# Side-chain swaps in an antibody Fv against monooxygenase ycnE

Target, monooxygenase ycnE from Bacteroidota: MKVYLTAILKAVPAHREEVLALLLEMVEASRKEEVCIQYDLHQVNSDENQFIFYEIWEDQAGLDAHNQQPYIVAFGKVAGEKLQETPQIIAMNKIA

Starting Fv (each chain numbered sequentially, with H: marking heavy-chain residues, L: light-chain residues and no prefix the target's): VH: EVQLVQSGAEVKKPGESLKISCKGSGYSLTGYAIGWVRQMPGKGLEWMGLIFLSDSDTEYSPSFQGQVTISADKSITTAYLQWSSLKASDTAMYYCARIDLFKFRQIESWGQGTLVTVSS VL: DIVMTQTPLSSPVTLGQPASISCRSSQSRRGSYGLYSLSWLQQRPGQPPRLLIYEASKRLSGVPDRFSGSGAGTDFTLKISRVEAEDVGVYYCMQSDNFLYTFGGGTKVEIK

The two are predicted to dock like this:
């Protein structure tokens, strides 16, 4: 069963460009994963420090494998200093 | 969600080696690492260290550096805590814990505990 | 290293009355957002710890609203507005600095 989720990240202003660079690297790498159906990064118009992922994965096992990728773990190791708050991860059902 | 299941209780003698395990099962929306916490009888909680399953990178509490070995087998989502030579003072309950990398390292999930008794 | 000091060590409370637990860190958190690493754990007798409060004041889903956290800087408080029998146990504050975790010494809440 496909997994749909939205991830919301708020970068520390002083680190915004560094965070964006890391997120762009994650987009490139994540889209090469066979289990990745969609992995889109957006910047919020009203707050340039906020970034939103829209993600679709083949199944839960695919998302689990993604979450253990070196580039995801590497970002996780610095996230506490580069982000303003805990990322919001929203699992969703596709309705239409 | 990820559930953590630890290996069973151990009764050992001083000087013996021991390796206990913590297996993650289920699913997660985010990445995580596995940490270890000691609770000596009647005492509080003590952070021992953690391991990232993806690359087996470890970080030890200064109090436990060189005292234990934390390791992992990524293929079965399992972390280990290991002693080369147990002491009576190692008698304690040992918990593993899931550390959510993207929830600012919160410990949201705990294993059931492994009681280790070291006595002569 | 950071030292977390909890008071009191024991809090005997009449059923239905409030309890208040203090936690003081030897260091203010580094960085703009370090205050949000402070958590409160509950350990019921014979059970593993469980998370109650994270980021100093946010209740984990499923935690009763009689539990509240507050504080800033180096001083934090967990309050139980009306203690129930199921609240018996030991409460720990916990702070993380990167991947180094420090626990308070614990506060035993018991019914008198």
């Amino acid at each position: 069963m496909k997994v749909y989720l939205t991830a919301i990240l708020k970068a520390v202003p002083a680190h915004r460009e560094e965070v964006l660079a890391l997120l762009l690297e994650m987009v490139e790498a994540s889209r090469k994963e066979e289990v990745c159906i969609q992995y889109d990064l957006h910047q919020v118009n009203s707050d340039e420090n906020q970034f939103i992922f829209y993600e679709i994965w083949e199944d839960q096992a695919g998302l689990d494998a993604h979450n253990q990728q070196p580039y995801i773990v590497a970002f996780g190791k610095v996230a506490g200093e580069k982000l303003q708050e805990t990322p919001q991860i929203i699992a969703m059902n596709k309705i239409a | 969600e990820v559930q953590l299941v630890q290996s069973g209780a151990e009764v050992k003698k001083p000087g013996e080696s021991l390796k206990i395990s913590c297996k993650g099962s289920g699913y997660s929306l985010t990445g995580y690492a596995i940490g270890w916490v000691r609770q000596m009888p009647g005492k509080g909680l003590e952070w021992m260290g953690l391991i990232f399953l993806s690359d087996s990178d470890t970080e030890y509490s200064p109090s436990f550096q060189g005292q234990v070995t934390i390791s992992a087998d990524k293929s079965i989502t399992t972390a280990y805590l290991q002693w080369s030579s147990l002491k009576a003072s190692d008698t304690a309950m040992y918990y593993c814990a899931r550390i959510d990398l993207f929830k600012f390292r919160q410990i949201e999930s705990w294993g059931q505990g492994t009681l280790v008794t070291v006595s002569s | 290293d950071i030292v977390m000091t909890q008071t009191p060590l024991s809090s005997p409370v009449t059923l239905g009355q409030p309890a208040s637990i203090s936690c003081r860190s030897s260091q203010s958190r580094r960085g703009s957002y370090g205050l949000y690493s402070l958590s409160w754990l509950q350990q019921r007798p014979g059970q593993p710890p469980r998370l109650l409060i994270y980021e100093a004041s946010k209740r984990l889903s499923g935690v009763p609203d009689r539990f509240s956290g507050s504080g800033a800087g180096t001083d934090f408080t967990l309050k139980i507005s009306r203690v129930e029998a199921e609240d018996v146990g030991v409460y720990y504050c916990m702070q993380s600095d990167n991947f180094l975790y420090t626990f308070g010494g614990g506060t035993k809440v018991e019914i008198k």

All structures and outcomes here were computed, and none was checked by experiment.

## 1. H:Phe102→Ser and H:Phe104→Ser

With H:Phe102→Ser and H:Phe104→Ser in CDR-H3, the modelled interface deteriorated sharply from the start. H:Phe102 had rested against Phe75, Gly76 and Pro87, and H:Phe104 against Thr86. The variant could not be placed reliably on the target, probably because two small polar side chains could not cover the same surface as the rings.

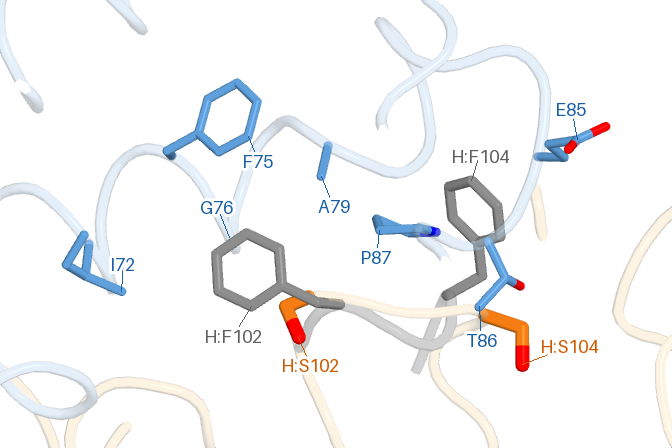
H:Phe102→Ser and H:Phe104→Ser laid onto the earlier pose near Phe75, Thr86 and Pro87, with old side chains gray, new ones orange and target residues blue. Only one of the repeated predictions is pictured each time, with dashes for its possible hydrogen bonds; the text counts only contacts that most of the models share.

## 2. H:Thr30→Gln

The CDR-H1 swap H:Thr30→Gln was predicted to impair binding. Threonine had lain against Ile89, on a target strand. Glutamine is longer and more flexible, but with no dependable pose for the variant, the cause remained unclear.

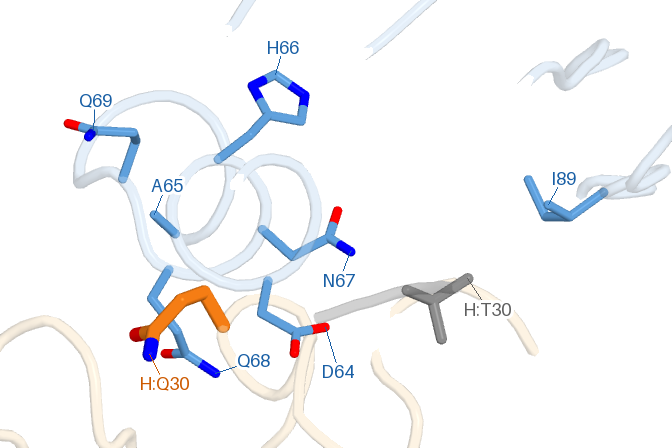
H:Thr30→Gln laid onto the earlier pose near Asn67 and Ile89.

## 3. H:Phe52→Glu and H:Ser54→Glu

A variant carrying H:Phe52→Glu and H:Ser54→Glu in CDR-H2 was expected to be a much weaker binder. Both original residues had touched Val73, and the ring also met Lys77. No reliable pose emerged. Placing two carboxylates beside a nonpolar valine plausibly cost more than attraction to the lysine could repay.

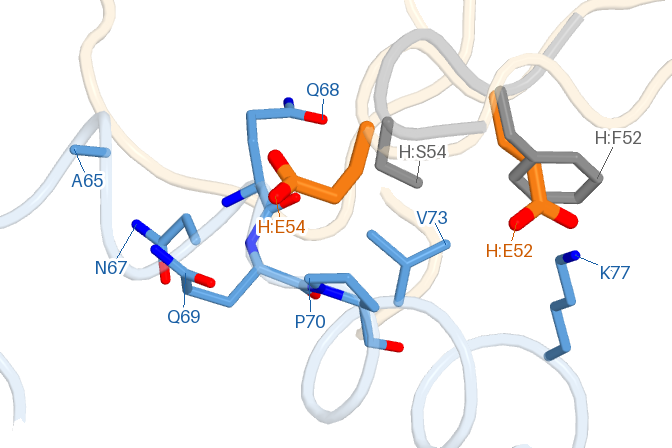
H:Phe52→Glu and H:Ser54→Glu laid onto the earlier pose near Val73 and Lys77.

## 4. H:Gly31→Pro

The modelled interface improved with H:Gly31→Pro in CDR-H1, and this variant became the best design so far. Glycine had only grazed Asn67 and Gln68, whereas proline settled against Asn67 and Ile72. Its ring adds compact nonpolar surface and restricts the backbone, so it may have both filled a gap and steadied the loop.

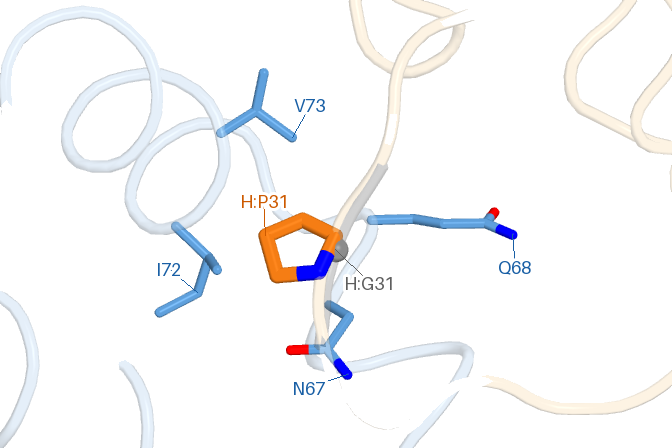
H:Gly31→Pro beside Asn67, Gln68 and Ile72.

## 5. H:Phe102→Met and L:Ser32→Gly

Together, H:Phe102→Met in CDR-H3 and L:Ser32→Gly in CDR-L1 were predicted to impair binding. Methionine kept Phe75 and Pro87 but lost Gly76. Glycine, having no hydroxyl, gave up serine's hydrogen bond to the Gly80 backbone and most of its packing there. Either loss could have outweighed the contacts gained elsewhere with Asn67 and Thr86.

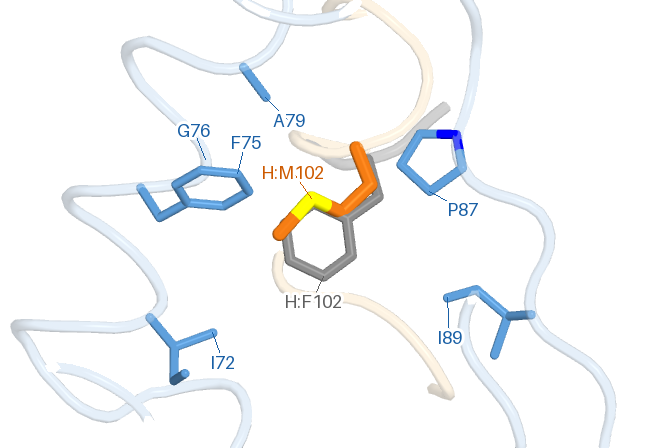
H:Phe102→Met near Phe75, Gly76 and Pro87.

## 6. H:Leu29→Lys and H:Phe102→Leu

Predicted binding hardly changed with H:Leu29→Lys in CDR-H1 and H:Phe102→Leu in CDR-H3. Lysine preserved the backbone hydrogen bond to Asn67, a bond that requires no particular side chain. H:Leu102 lost Gly76 but still reached Phe75 and Pro87, suggesting that an aliphatic group could do much of the ring's work.

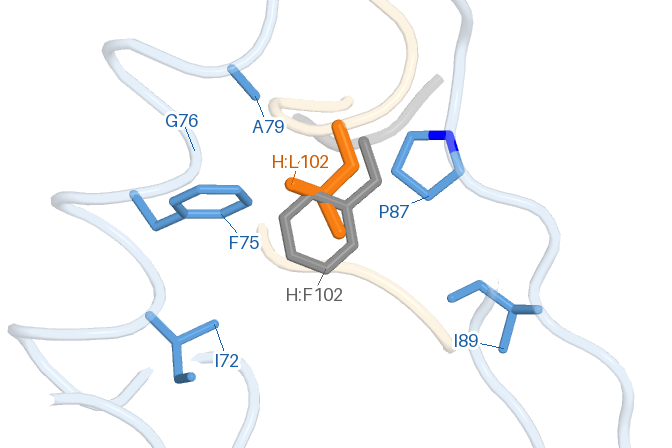
H:Phe102→Leu near Phe75, Gly76 and Pro87.

## 7. H:Leu101→Asp

The single CDR-H3 swap H:Leu101→Asp was predicted to impair binding severely. Leucine had covered Val73 and Gly76 on a target helix, and the variant had no trustworthy pose. Aspartate is shorter and charged, and this nonpolar patch probably offered nothing to replace the water a buried carboxylate must shed.

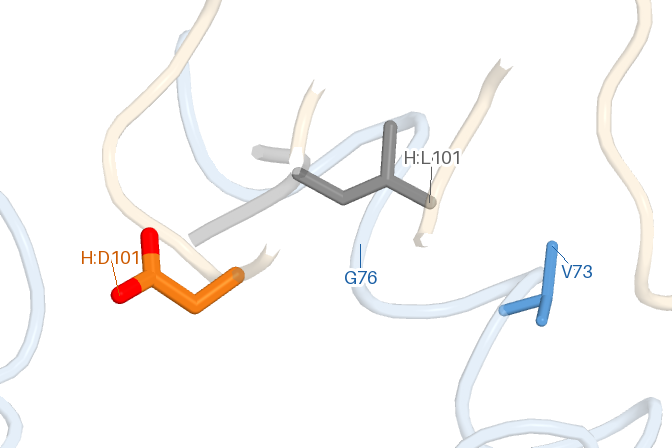
H:Leu101→Asp laid onto the earlier pose beside Val73 and Gly76.

## 8. H:Pro31→Leu and H:Phe102→Ser

When H:Pro31→Leu was combined with H:Phe102→Ser, the modelled interface deteriorated greatly. The swaps removed both the proline that met Asn67 and Ile72 and the aromatic ring that met Phe75, Gly76 and Pro87. The binder's position became uncertain, and the damage could not be divided between the two loops.

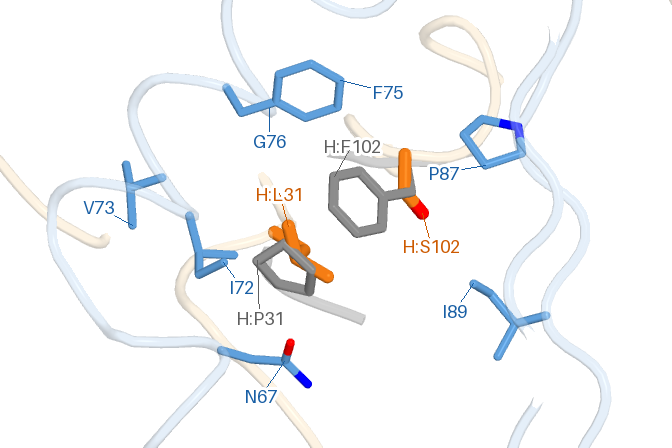
H:Pro31→Leu and H:Phe102→Ser near Asn67, Ile72, Phe75 and Pro87.

## 9. H:Gly26→Pro and H:Asp57→Arg

A weaker binder was expected from H:Gly26→Pro in CDR-H1 with H:Asp57→Arg in CDR-H2. Proline, like glycine, only brushed Asp64. Arginine gave up aspartate's salt bridge to Lys77 without finding another partner, and the bridge from H:Asp55 vanished too. Charge reversal beside the lysine was the likelier cause, although it was not tested alone.

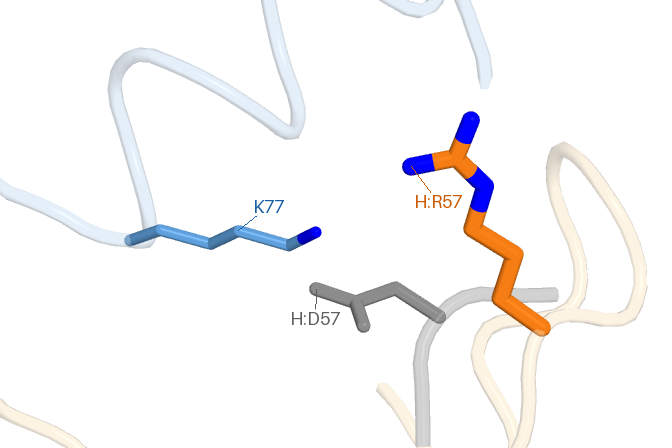
H:Asp57→Arg near Lys77.

## 10. H:Ser54→Met and H:Phe104→His

H:Ser54→Met in CDR-H2 and H:Phe104→His in CDR-H3 left predicted binding about level. Methionine leaned on Gln68 where serine had met Val73. Histidine lost phenylalanine's contacts with Gly80 and Thr86, while H:Phe102 gained one with Ala79. These changes may have balanced, or each may have mattered little.

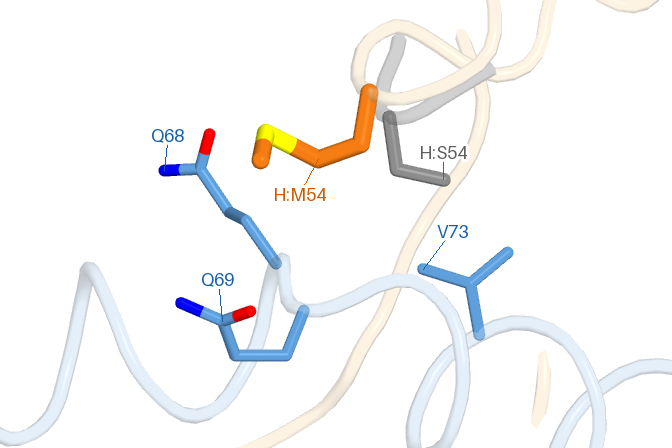
H:Ser54→Met near Gln68, Gln69 and Val73.

## 11. H:Leu29→Asn and H:Phe102→Met

The modelled interface held its quality with H:Leu29→Asn and H:Phe102→Met. Asparagine kept the backbone bond to Asn67, added a hydrogen bond to Gln60 and touched Leu63, although H:Ser28 lost its own bond to Gln60. Methionine this time retained Phe75, Gly76 and Pro87. That cast suspicion on L:Ser32→Gly in variant 5, though asparagine could have masked a cost of methionine here.

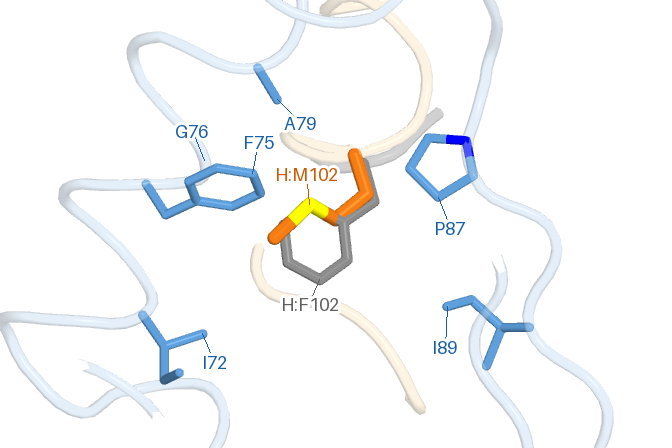
H:Phe102→Met beside Phe75, Gly76 and Pro87.

## 12. H:Phe104→Glu

On its own, H:Phe104→Glu made little difference to predicted binding. The ring's contacts with Gly80 and Thr86 disappeared, and glutamate formed no lasting replacement. In this design, the phenylalanine apparently contributed little.

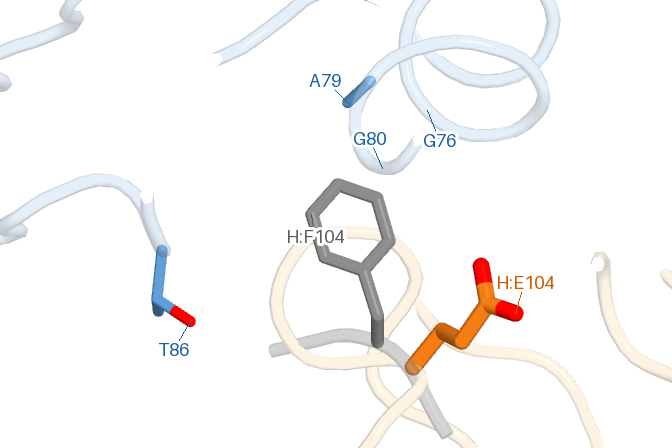
H:Phe104→Glu near Ala79, Gly80 and Thr86.

## 13. H:Arg105→Gly and L:Tyr33→Asn

The variant with H:Arg105→Gly in CDR-H3 and L:Tyr33→Asn in CDR-L1 was expected to be a much stronger binder, and became the best design so far. Neither the outgoing arginine nor glycine held a steady target contact. Tyrosine had bonded to the Ala79 backbone and spread across Gly80 and Leu83 through Thr86. The smaller asparagine instead hydrogen-bonded to the backbones of Gly80 and Leu83.

A short amide suits exposed backbone where a helix gives way to a loop. Removing two bulky side chains may also have let CDR-H3 settle closer, but neither swap could be credited separately.

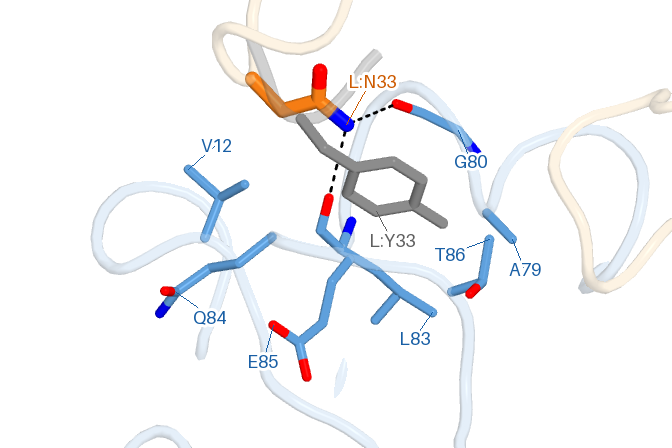
L:Tyr33→Asn near Ala79, Gly80, Leu83 and Gln84.

## 14. H:Phe104→Arg

With H:Phe104→Arg, the modelled interface deteriorated. In the best design so far, the ring now lay against Ala79, Gly80, Leu83, Glu85 and Thr86. Arginine reached only Gly80, touching it and bonding to its backbone. The ring's wider footprint may explain why replacing it was costly here, although histidine and glutamate had been tolerated earlier.

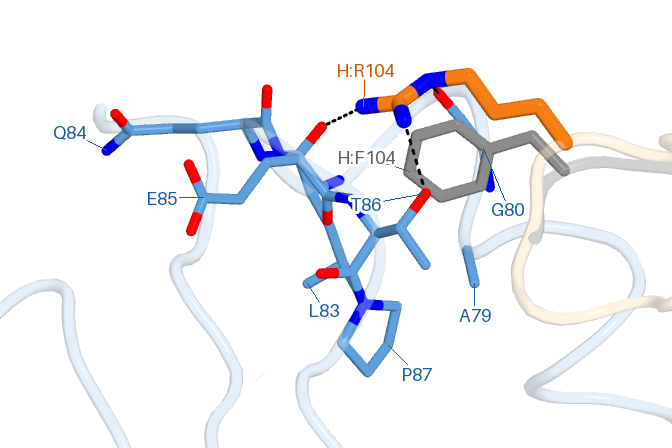
H:Phe104→Arg near Ala79, Gly80, Leu83, Glu85 and Thr86.

## 15. H:Thr30→Gln

Made in the best design so far, H:Thr30→Gln left predicted binding essentially unchanged. Both side chains merely skimmed Asn67 and Ile89, although neighboring H:Leu29 lost its backbone bond to Asn67. Threonine had sat more firmly on Ile89 in the starting design, so there may have been less to lose than in variant 2.

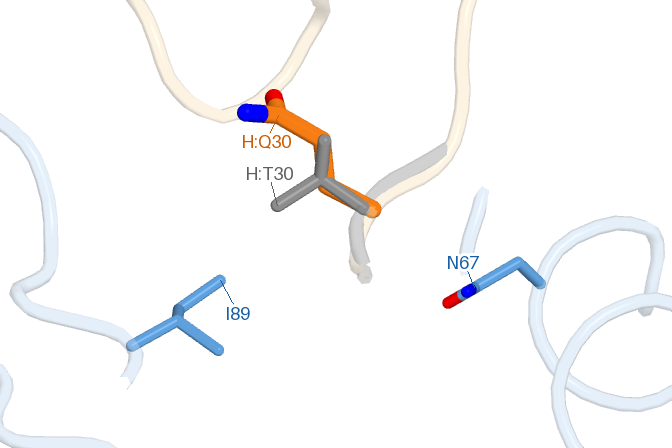
H:Thr30→Gln near Asn67 and Ile89.

## 16. H:Tyr27→Ser and H:Ser54→Ala

H:Tyr27→Ser in CDR-H1 and H:Ser54→Ala in CDR-H2 were predicted to improve binding, and both were carried forward. H:Ser27 still met Gln60, and H:Ala54 still met Gln68 and Val73. The gain appeared in the framework, where H:Lys74 now lay against Gln68 and bonded to its backbone. Smaller side chains perhaps allowed a closer approach, and alanine's methyl group suits a valine neighbor, but the swaps' separate effects were unknown.

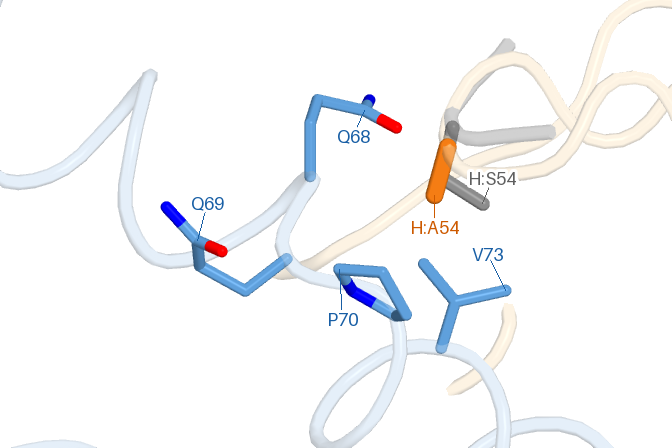
H:Ser54→Ala beside Gln68 and Val73.

## 17. H:Pro31→Ile and H:Tyr32→Thr

The adjacent CDR-H1 swaps H:Pro31→Ile and H:Tyr32→Thr were expected to give a far weaker binder. Isoleucine traded proline's packing against Asn67 and Ile72 for a backbone bond to Gln68, while threonine, like tyrosine, made only glancing contact. H:Ser27 and H:Ser28 lost their hold on Gln60, and H:Leu29 its bond to Asn67, suggesting that the whole loop had shifted.

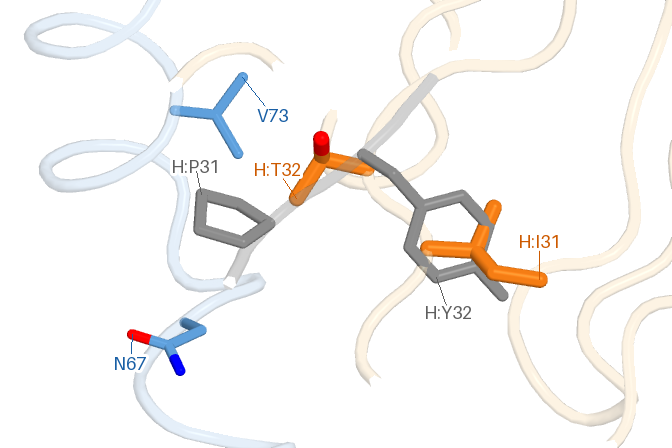
H:Pro31→Ile and H:Tyr32→Thr near Asn67 and Val73, with the old binder laid onto the new pose.

## 18. H:Pro31→Tyr and H:Lys103→Thr

The modelled interface deteriorated steeply with H:Pro31→Tyr in CDR-H1 and H:Lys103→Thr in CDR-H3. Tyrosine kept Asn67 but lost Ile72, and H:Ser27 and H:Ser28 again let go of Gln60. New contacts elsewhere with Ala79 and Glu81 did not compensate. Since lysine and threonine both scarcely reached Thr86, losing proline was the more plausible cause.

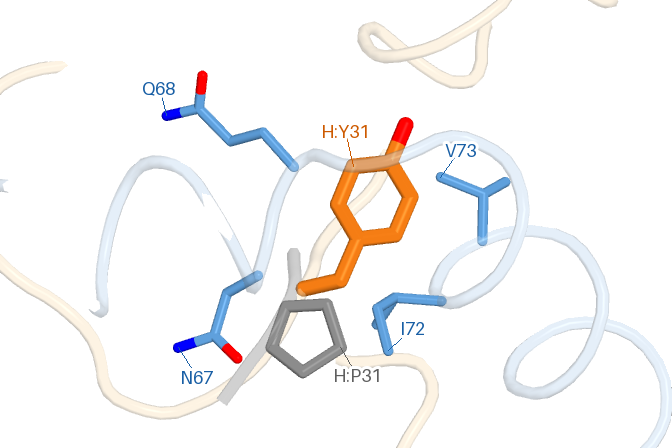
H:Pro31→Tyr near Asn67, Gln68 and Ile72.

## The final design and what the target favors

Variant 16 was the best overall and was expected to be a much stronger binder than the start. It carried H:Tyr27→Ser, H:Gly31→Pro, H:Ser54→Ala, H:Arg105→Gly and L:Tyr33→Asn.

Final sequence: VH: EVQLVQSGAEVKKPGESLKISCKGSGSSLTPYAIGWVRQMPGKGLEWMGLIFLADSDTEYSPSFQGQVTISADKSITTAYLQWSSLKASDTAMYYCARIDLFKFGQIESWGQGTLVTVSS VL: DIVMTQTPLSSPVTLGQPASISCRSSQSRRGSNGLYSLSWLQQRPGQPPRLLIYEASKRLSGVPDRFSGSGAGTDFTLKISRVEAEDVGVYYCMQSDNFLYTFGGGTKVEIK

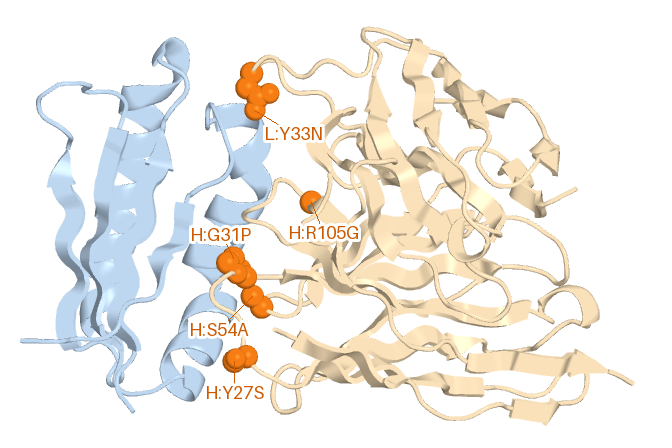
The whole final complex, with the target pale blue, the binder pale orange and side chains that differ from the start as orange spheres.

The predictions favored a hydrophobic center: H:Leu101 on Val73 and Gly76, H:Phe52 on Val73 and Lys77, and H:Phe102 on Phe75 and Pro87. Leucine or methionine could stand in for H:Phe102 in some pairings. H:Phe104 appeared to matter once it spanned the surface between Ala79 and Thr86, so tolerance in one design did not guarantee tolerance in the next.

Around this center, they favored rigid H:Pro31 against Asn67 and Ile72, and acidic H:Asp55 and H:Asp57 beside Lys77. Smaller residues helped in pairs: the backbone-bonding amide of L:Asn33 with H:Gly105, and H:Ser27 with H:Ala54.

The clearest thing to avoid was a carboxylate in place of H:Leu101. Paired swaps also argued against glutamates beside Val73, serines for the CDR-H3 rings, positive charge facing Lys77 and bulky replacements for H:Pro31.